# Mutating a minibinder against a Ceratocystis cupredoxin

The binder covers a mixed surface on a GPI-anchored cupredoxin from Ceratocystis: a patch of β-strand with an exposed phenylalanine, the polar loops around it, and one side of a nearby helix. It is a 64-residue minibinder that presents its own sheet to this surface, with a helix reaching one of the loops.

Target sequence: MRFSLLTLLSATAALAAPSQVSEGTSLEARNDGVTHFVYVTENGIFPPEVHANEGDFIWFRFGYGLNSIVEGEYEQPCQSYGNGFASPSIYHTNSGYYHQVFVVDVPNTEPRWYYSSEDSRCKKGHVAVINPPSDGSQTLANYQARALRAPRVMEFSERGGQMENDN

Starting binder: GKKYIVEVYQSSPDADFLYIVVLNENGEILDFIYIPASERDKVPEYAEELVEKIRKRLEAEEAQ

In silico complex, binder last:
């Protein structure tokens, strides 16, 4: 029997967004993709797993403190991927979130693995994934476990993606 | 004072971590943490600590 506090697998991210988009979009032109919000704070990345379709967008919101996110590869946690995205370092000193978002396009459903790149947070398990493989060959749990053991964290200037106002 | 909503999320049944998410009455995410799934019985304690951290931060901003 569970507590009244619900443990929801993918309830926040996966179930609502992909269902809504896949039924309408798969049969027609794909000009109206869904936006997926991802929150990055000193405490982690939430939700840590996003299921998005081609044409969707990821909007990264940055919380209190100094935060950034960087795309890497599943096999090399906490190291940047040369063709991946990397946000600027965003410093925010109030409650809530910085007024701009970092926007990353979803050009296909291939897995993309990324991490929080300030203060060695990747080595504290602050990692996440867009579209993990459905066959379970690469998992967030395994990526996190290996990130905790990573020898170092690489930080990069911004690349792929854009800062935009949060309207 | 202010009321907060606490939700607990887990990305899969076998996930090593639980996420404790604090929202305001409007459903906006104020902050979150994650803890080892083996510490599930400590969720109330972790949630109370997180809510208090959020409350203190908001009060400090109002005093500015």
């Amino acid at each position: 029997m569970r507590f009244s506090l619900l443990t929801l697998l993918s309830a926040t991210a996966a179930l609502a967004a992909p269902s809504q988009v896949s039924e309408g979009t798969s049969l027609e032109a794909r000009n109206d993709g869904v936006t997926h919000f991802v929150y990055v704070t000193e405490n982690g990345i939430f939700p840590p797993e996003v299921h998005a379709n081609e044409g969707d967008f990821i909007w990264f919101r940055f919380g209190y403190g100094l935060n950034s996110i960087v795309e890497g590869e599943y096999e090399q946690p906490c190291q940047s991927y040369g063709n991946g995205f990397a946000s600027p370092s965003i410093y925010h000193t109030n409650s809530g979130y910085y007024h701009q978002v970092f926007v990353v396009d979803v050009p296909n459903t291939e897995p993309r693995w990324y991490y929080s790149s300030e203060d060695s947070r990747c080595k504290k398990g602050h990692v996440a994934v867009i579209n993990p493989p459905s066959d379970g060959s690469q998992t967030l749990a395994n990526y996190q476990a290996r990130a905790l053991r990573a020898p170092r964290v690489m930080e990069f200037s911004e690349r792929g993606g854009q800062m935009e106002n949060d309207n | 004072g202010k009321k907060y909503i606490v939700e607990v999320y887990q990305s899969s049944p076998d996930a090593d971590f639980l996420y404790i998410v604090v929202l305001n009455e409007n459903g906006e995410i104020l902050d979150f943490i994650y803890i080892p799934a083996s510490e599930r019985d400590k969720v109330p304690e972790y949630a109370e600590e997180l809510v208090e951290k959020i409350r203190k931060r908001l009060e400090a901003e109002e005093a500015q």

All structures and changes in binding described here come from computation, not experiment.

At the outset, binder residues Y9, Y19, V21, I29 and F32 gather around target F46. Binder D31 hydrogen bonds to target T41 and N43, while binder Y34 lies against target H126. On either flank, binder F17 meets target Q144 and binder E61 meets target N94 and S95. Each design mutates the current lead, initially the starting binder, and is compared with it.

## The binder's helix and sheet

The first design combines L50F and K53E in the binder's helix, and the calculation favors it. Position 50 only grazes target N43 as either leucine or phenylalanine, and position 53 has no lasting contact as lysine or glutamate. Elsewhere, the backbone of binder L30 gains a hydrogen bond to target Y97. The benefit may be indirect, through helix packing or overall charge, and cannot be assigned to either mutation alone. Both carry forward in the current lead.

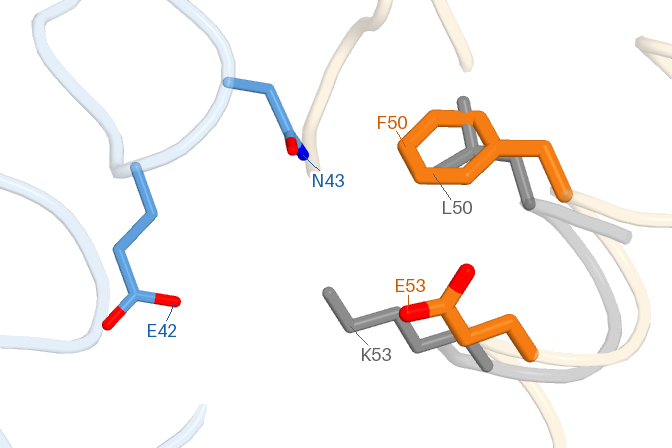
L50F and K53E near target E42 and N43, with old side chains in gray, new ones in orange and target residues in blue. Throughout, dashed lines are the polar contacts of just the one model drawn; the text follows the consensus of the predictions, so the two can differ.

D31I together with L58Q is predicted to be severely damaging. Binder D31, on the third strand, had hydrogen bonded to target T41 and N43, which an isoleucine side chain cannot do. Binder L58, in the helix, had only brushed target S95. The mutant has no reliable docked arrangement, so its contacts cannot be read. Losing the aspartate is a plausible cause, though this pair does not separate the mutations. Neither is kept.

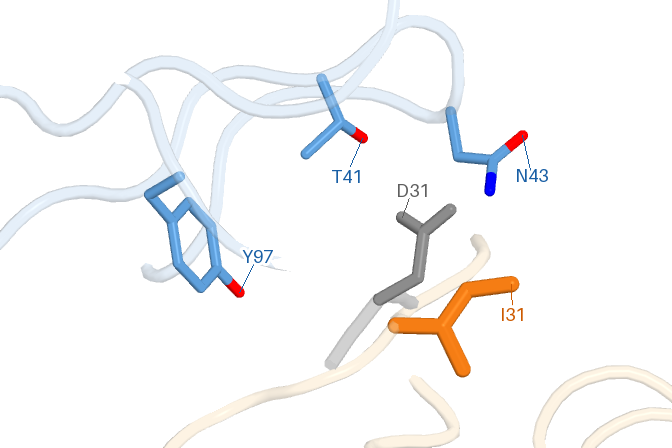
D31I with target T41, N43 and Y97.

Pairing Y9F on the first strand with E61G in the helix is strongly disfavored by the calculation. Y9 had packed against target F46 and P48, and phenylalanine retains only F46. E61 had rested against target N94 and S95 and hydrogen bonded to both the side chain and backbone of S95. Glycine loses all of this and also tends to weaken helices. The binder shifts, bringing its R57 against target Y64 and its L58 against target S95, but that apparently does not compensate. Either mutation could be responsible, and both are dropped.

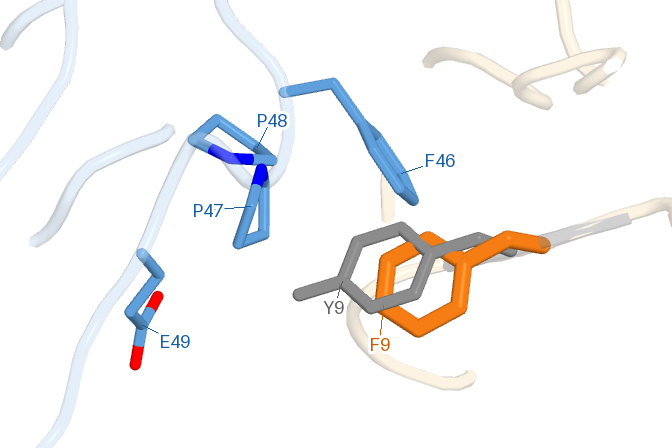
Y9F beside target F46, P47, P48 and E49.

## The loop beside target P48

S11P, in the loop after the binder's first strand, is predicted to destabilize the complex. Serine had only skimmed target E49 and L140, whereas proline packs against target P48. However, the binder moves and the hydrogen bond from its L30 backbone to target Y97 disappears. In this setting, the local gain may cost a better fit elsewhere. The current lead retains serine.

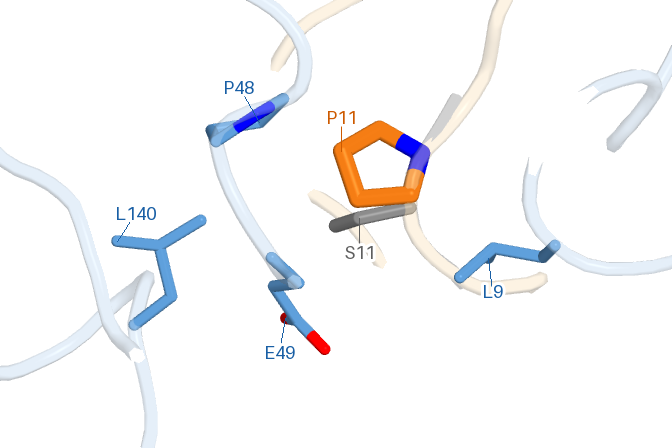
S11P with target L9, P48, E49 and L140.

## Along the binder's third strand

With F32W, the calculation predicts a large loss of stability for the complex. Binder F32 lies against target Y39, T41, G44, I45 and F46, and its backbone hydrogen bonds to target N43. Tryptophan keeps these contacts and reaches target V40 too. But the binder is displaced, losing the bond from its L30 to target Y97 and the packing of its I33 on target N43. The larger ring probably pushes neighboring parts of the strand out of place, so F32 stays.

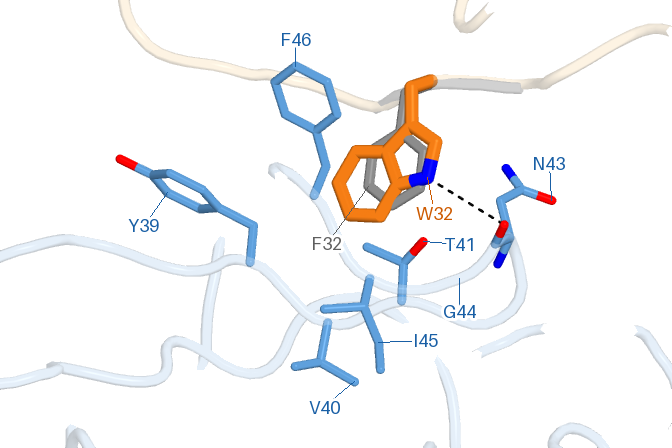
F32W among target Y39, V40, T41, N43, G44, I45 and F46, with the old binder overlaid on the new pose.

D31A, on its own, is predicted to destabilize the complex severely. The hydrogen bonds to target T41 and N43 vanish, leaving an alanine that just brushes target Y97. The binder resettles with its Y34 against target N43. Because nothing else is mutated, this design points directly to the value of the aspartate, which is retained.

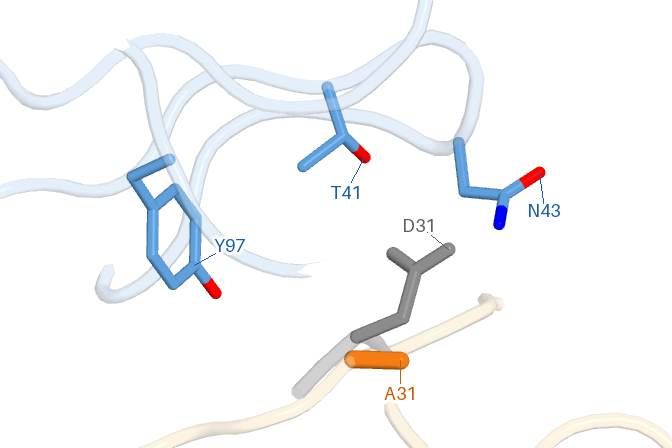
D31A near target T41, N43 and Y97.

Y34T is predicted to be tolerated, with essentially no change. The tyrosine had packed on target H126 and hydrogen bonded to the backbone of target K124, while threonine makes no persistent contact. As the binder adjusts, its F32 gains packing against target N43. Either that offsets the loss or the tyrosine's contacts are worth less than they appear. With no clear gain, the current lead keeps Y34.

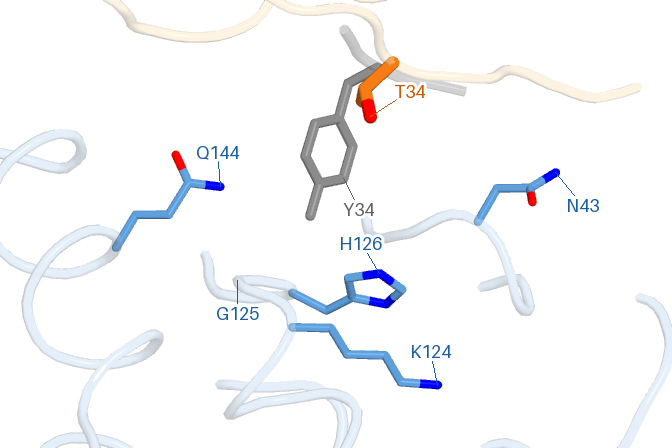
Y34T with target N43, K124, G125, H126 and Q144.

The calculation heavily disfavors D31Q, and it is discarded. Although glutamine can form hydrogen bonds, here it makes only glancing contact with target T41, N43 and Y97, in place of aspartate's bonds to T41 and N43. Taken with the alanine and isoleucine designs, this suggests that polarity alone is insufficient. The site seems to need aspartate's short reach, its charge, or both.

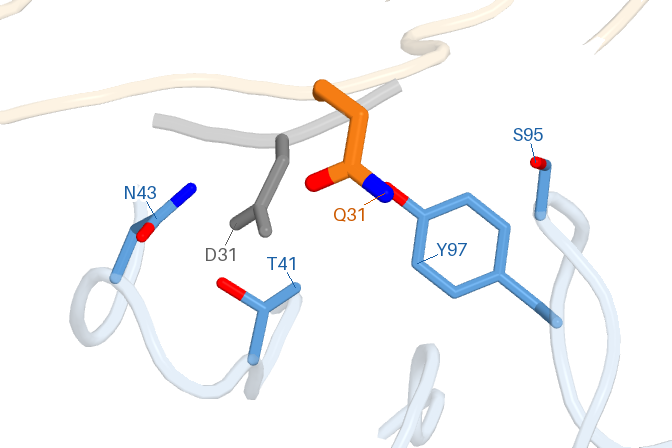
D31Q beside target T41, N43, S95 and Y97.

## Facing the target's helix

D16L, in the loop before the binder's second strand, is predicted to stabilize the complex. Aspartate had hardly reached target A141, while leucine lies against A141, Q144 and A145 on the target's helix. Alanines offer a small nonpolar surface with no side-chain partner for a carboxylate, so covering them with leucine plausibly explains the gain. D16L joins L50F and K53E in the current lead.

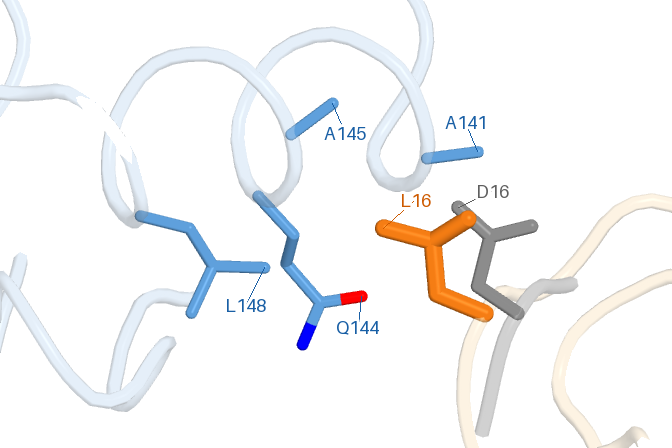
D16L with target A141, Q144, A145 and L148, with the old binder superimposed on the new pose.

## The borders of the central patch

I29V, just before the binder's third strand, leaves the predicted stability about where it was. Isoleucine had packed against target Y39 and F46, and the shorter valine keeps only Y39. The binder moves, and its Y9 picks up target P47. A smaller branched side chain thus seems acceptable, but it offers no advantage and is not adopted.

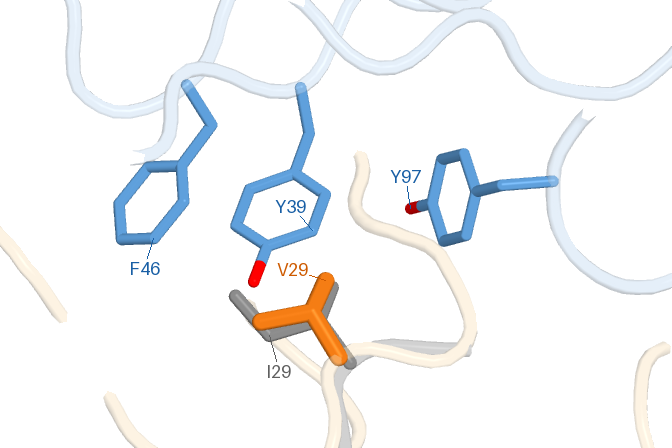
I29V near target Y39, F46 and Y97.

Y34W is disfavored by the calculation. In the current lead, the tyrosine packs against target H126 and hydrogen bonds to it and to the backbone of target K124. Tryptophan packs on target G125 and H126 and bonds to the backbone of target N43 instead. The binder shifts, and its L16 loses contact with target Q144. Since threonine is tolerated here, accommodating the extra bulk is a likelier problem than losing the tyrosine's bonds. The mutation is dropped.

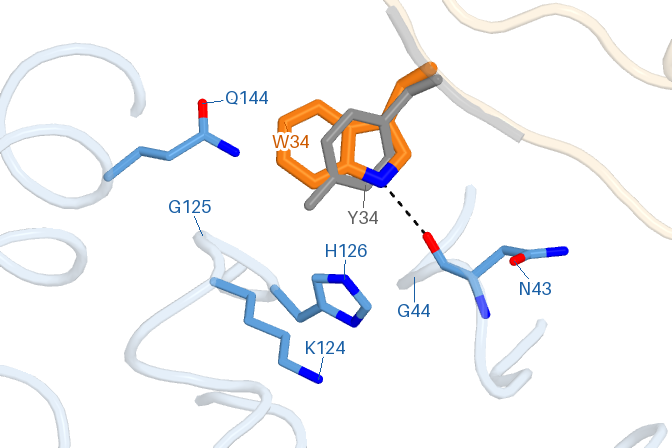
Y34W with target N43, G44, K124, G125, H126 and Q144.

## The loop between the binder's first two strands

S11P, now made in a binder carrying D16L, is predicted to be advantageous. Where serine had only light contact with target E49 and L140, proline packs against both P48 and L140. As the binder repositions, its Y19 gains a hydrogen bond to target Q144, its D31 packs on target T41, and its Y34 packs on target G44. In exchange, binder L16 leaves target A141, and binder Y34 gives up its bonds to target K124 and H126.

D16L is the only sequence difference from the earlier S11P design, so the proline's predicted effect depends on its neighbor in the loop. Perhaps leucine holds the loop against the target's helix in a way that suits proline's rigid backbone. S11P enters the current lead.

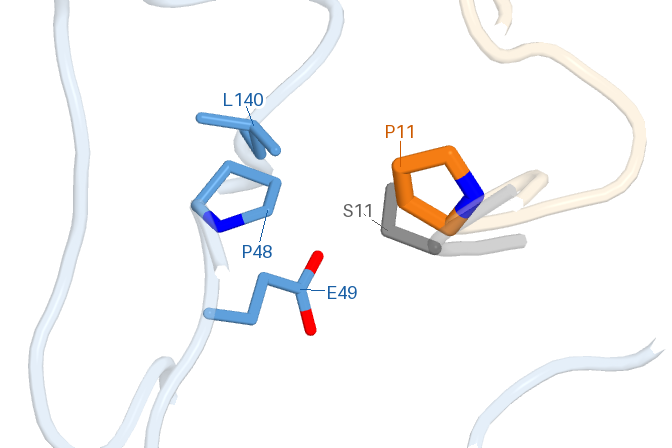
S11P beside target P48, E49 and L140.

D14H, in the same loop, is predicted to be damaging and is not kept. Aspartate and histidine both make only marginal contact with target A141. The binder shifts and its D31 stops packing against target T41, but the contacts give no clear explanation for the result.

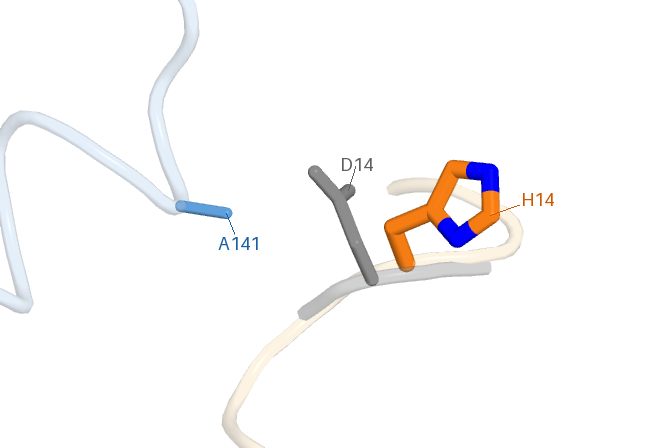
D14H near target A141.

## The sheet around target F46 and N43

Combining Y9E with I33K is predicted to destabilize the complex greatly. Glutamate at position 9 still touches target F46 but loses the tyrosine's contact with target P48. Lysine at position 33 packs against target N43, as isoleucine did. The binder moves, and its P11 loses target L140. Placing a charge against nonpolar F46 is probably costly, though the lysine may contribute too. Both mutations are discarded.

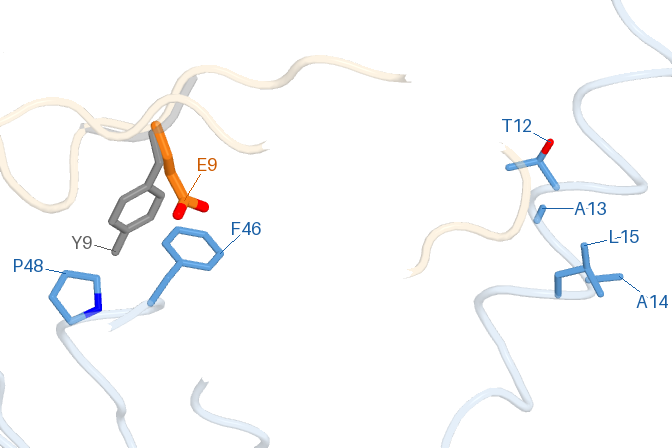
Y9E with target T12, A13, A14, L15, F46 and P48.

The calculation strongly disfavors I29Y. Tyrosine keeps isoleucine's contact with target Y39 but exchanges F46 for Y97, which it both packs against and hydrogen bonds to. In the shifted complex, binder F32 gains packing on target N43 and binder Y34 regains its bonds to target K124 and H126. Binder D31, however, loses its packing on target T41 and its bonds to T41 and N43. Valine also gives up F46 and is tolerated, so the likelier cause is that the bulky ring dislodges D31. I29 stays.

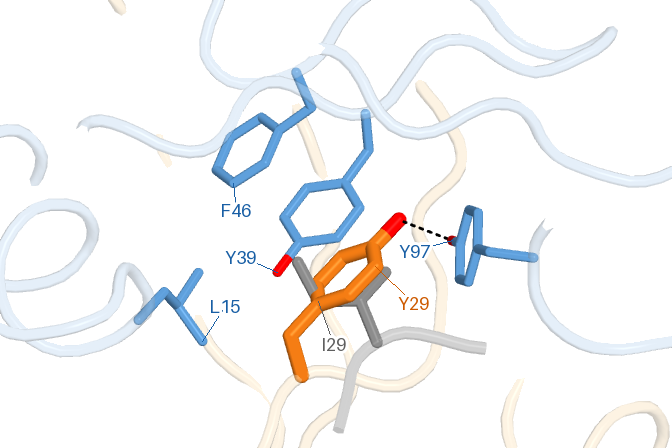
I29Y with target L15, Y39, F46 and Y97.

## Back on the binder's helix

A47V makes no appreciable difference in the calculation. Neither alanine nor valine holds a contact with the target, although the binder shifts and its D31 no longer packs on target T41. The current lead keeps alanine.

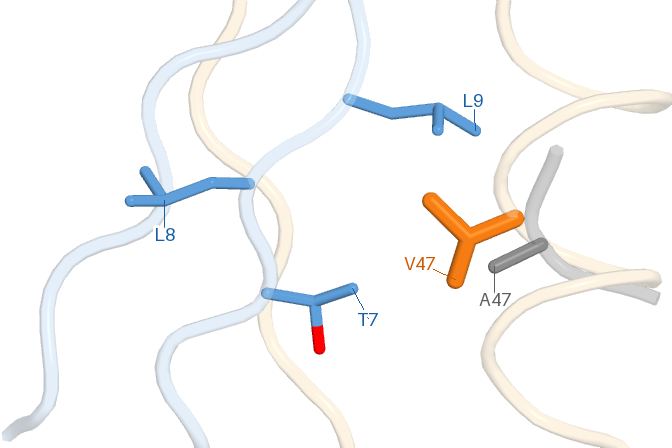
A47V with target T7, L8 and L9.

## What this target wants from a binder

The best design overall carries S11P, D16L, L50F and K53E. It is predicted to form a much more stable complex than the starting binder, and its interface is modelled with confidence.

Final binder: GKKYIVEVYQPSPDALFLYIVVLNENGEILDFIYIPASERDKVPEYAEEFVEEIRKRLEAEEAQ

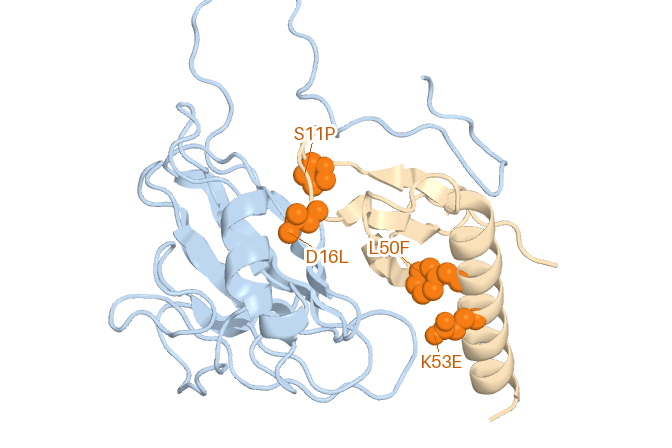
The whole final complex, with the target in pale blue, the binder in pale orange and side chains that differ from the start as orange spheres.

The predictions favor a close-fitting hydrophobic face around target F46, supplied by binder Y9, Y19, V21, I29 and F32. Position 32 prefers phenylalanine to tryptophan, and position 29 suits a branched aliphatic residue, either isoleucine or valine. Beside this face, the clearest polar requirement is aspartate at binder position 31, hydrogen bonding to target T41 and N43.

At the edge, the predictions favor leucine at binder position 16 against the target's helix and, with that leucine present, proline at 11 against target P48 and L140. Binder position 34 accepts tyrosine or threonine. Keeping binder Y9, I33 and E61 is prudent, although each was changed only as part of a pair. Likewise, F50 and E53 are supported only together.

The changes to avoid, according to the calculation, are replacing D31, putting histidine at 14, and adding bulkier rings at 29, 32 or 34. Those rings each make new contacts, but at the apparent expense of the fit elsewhere along the interface.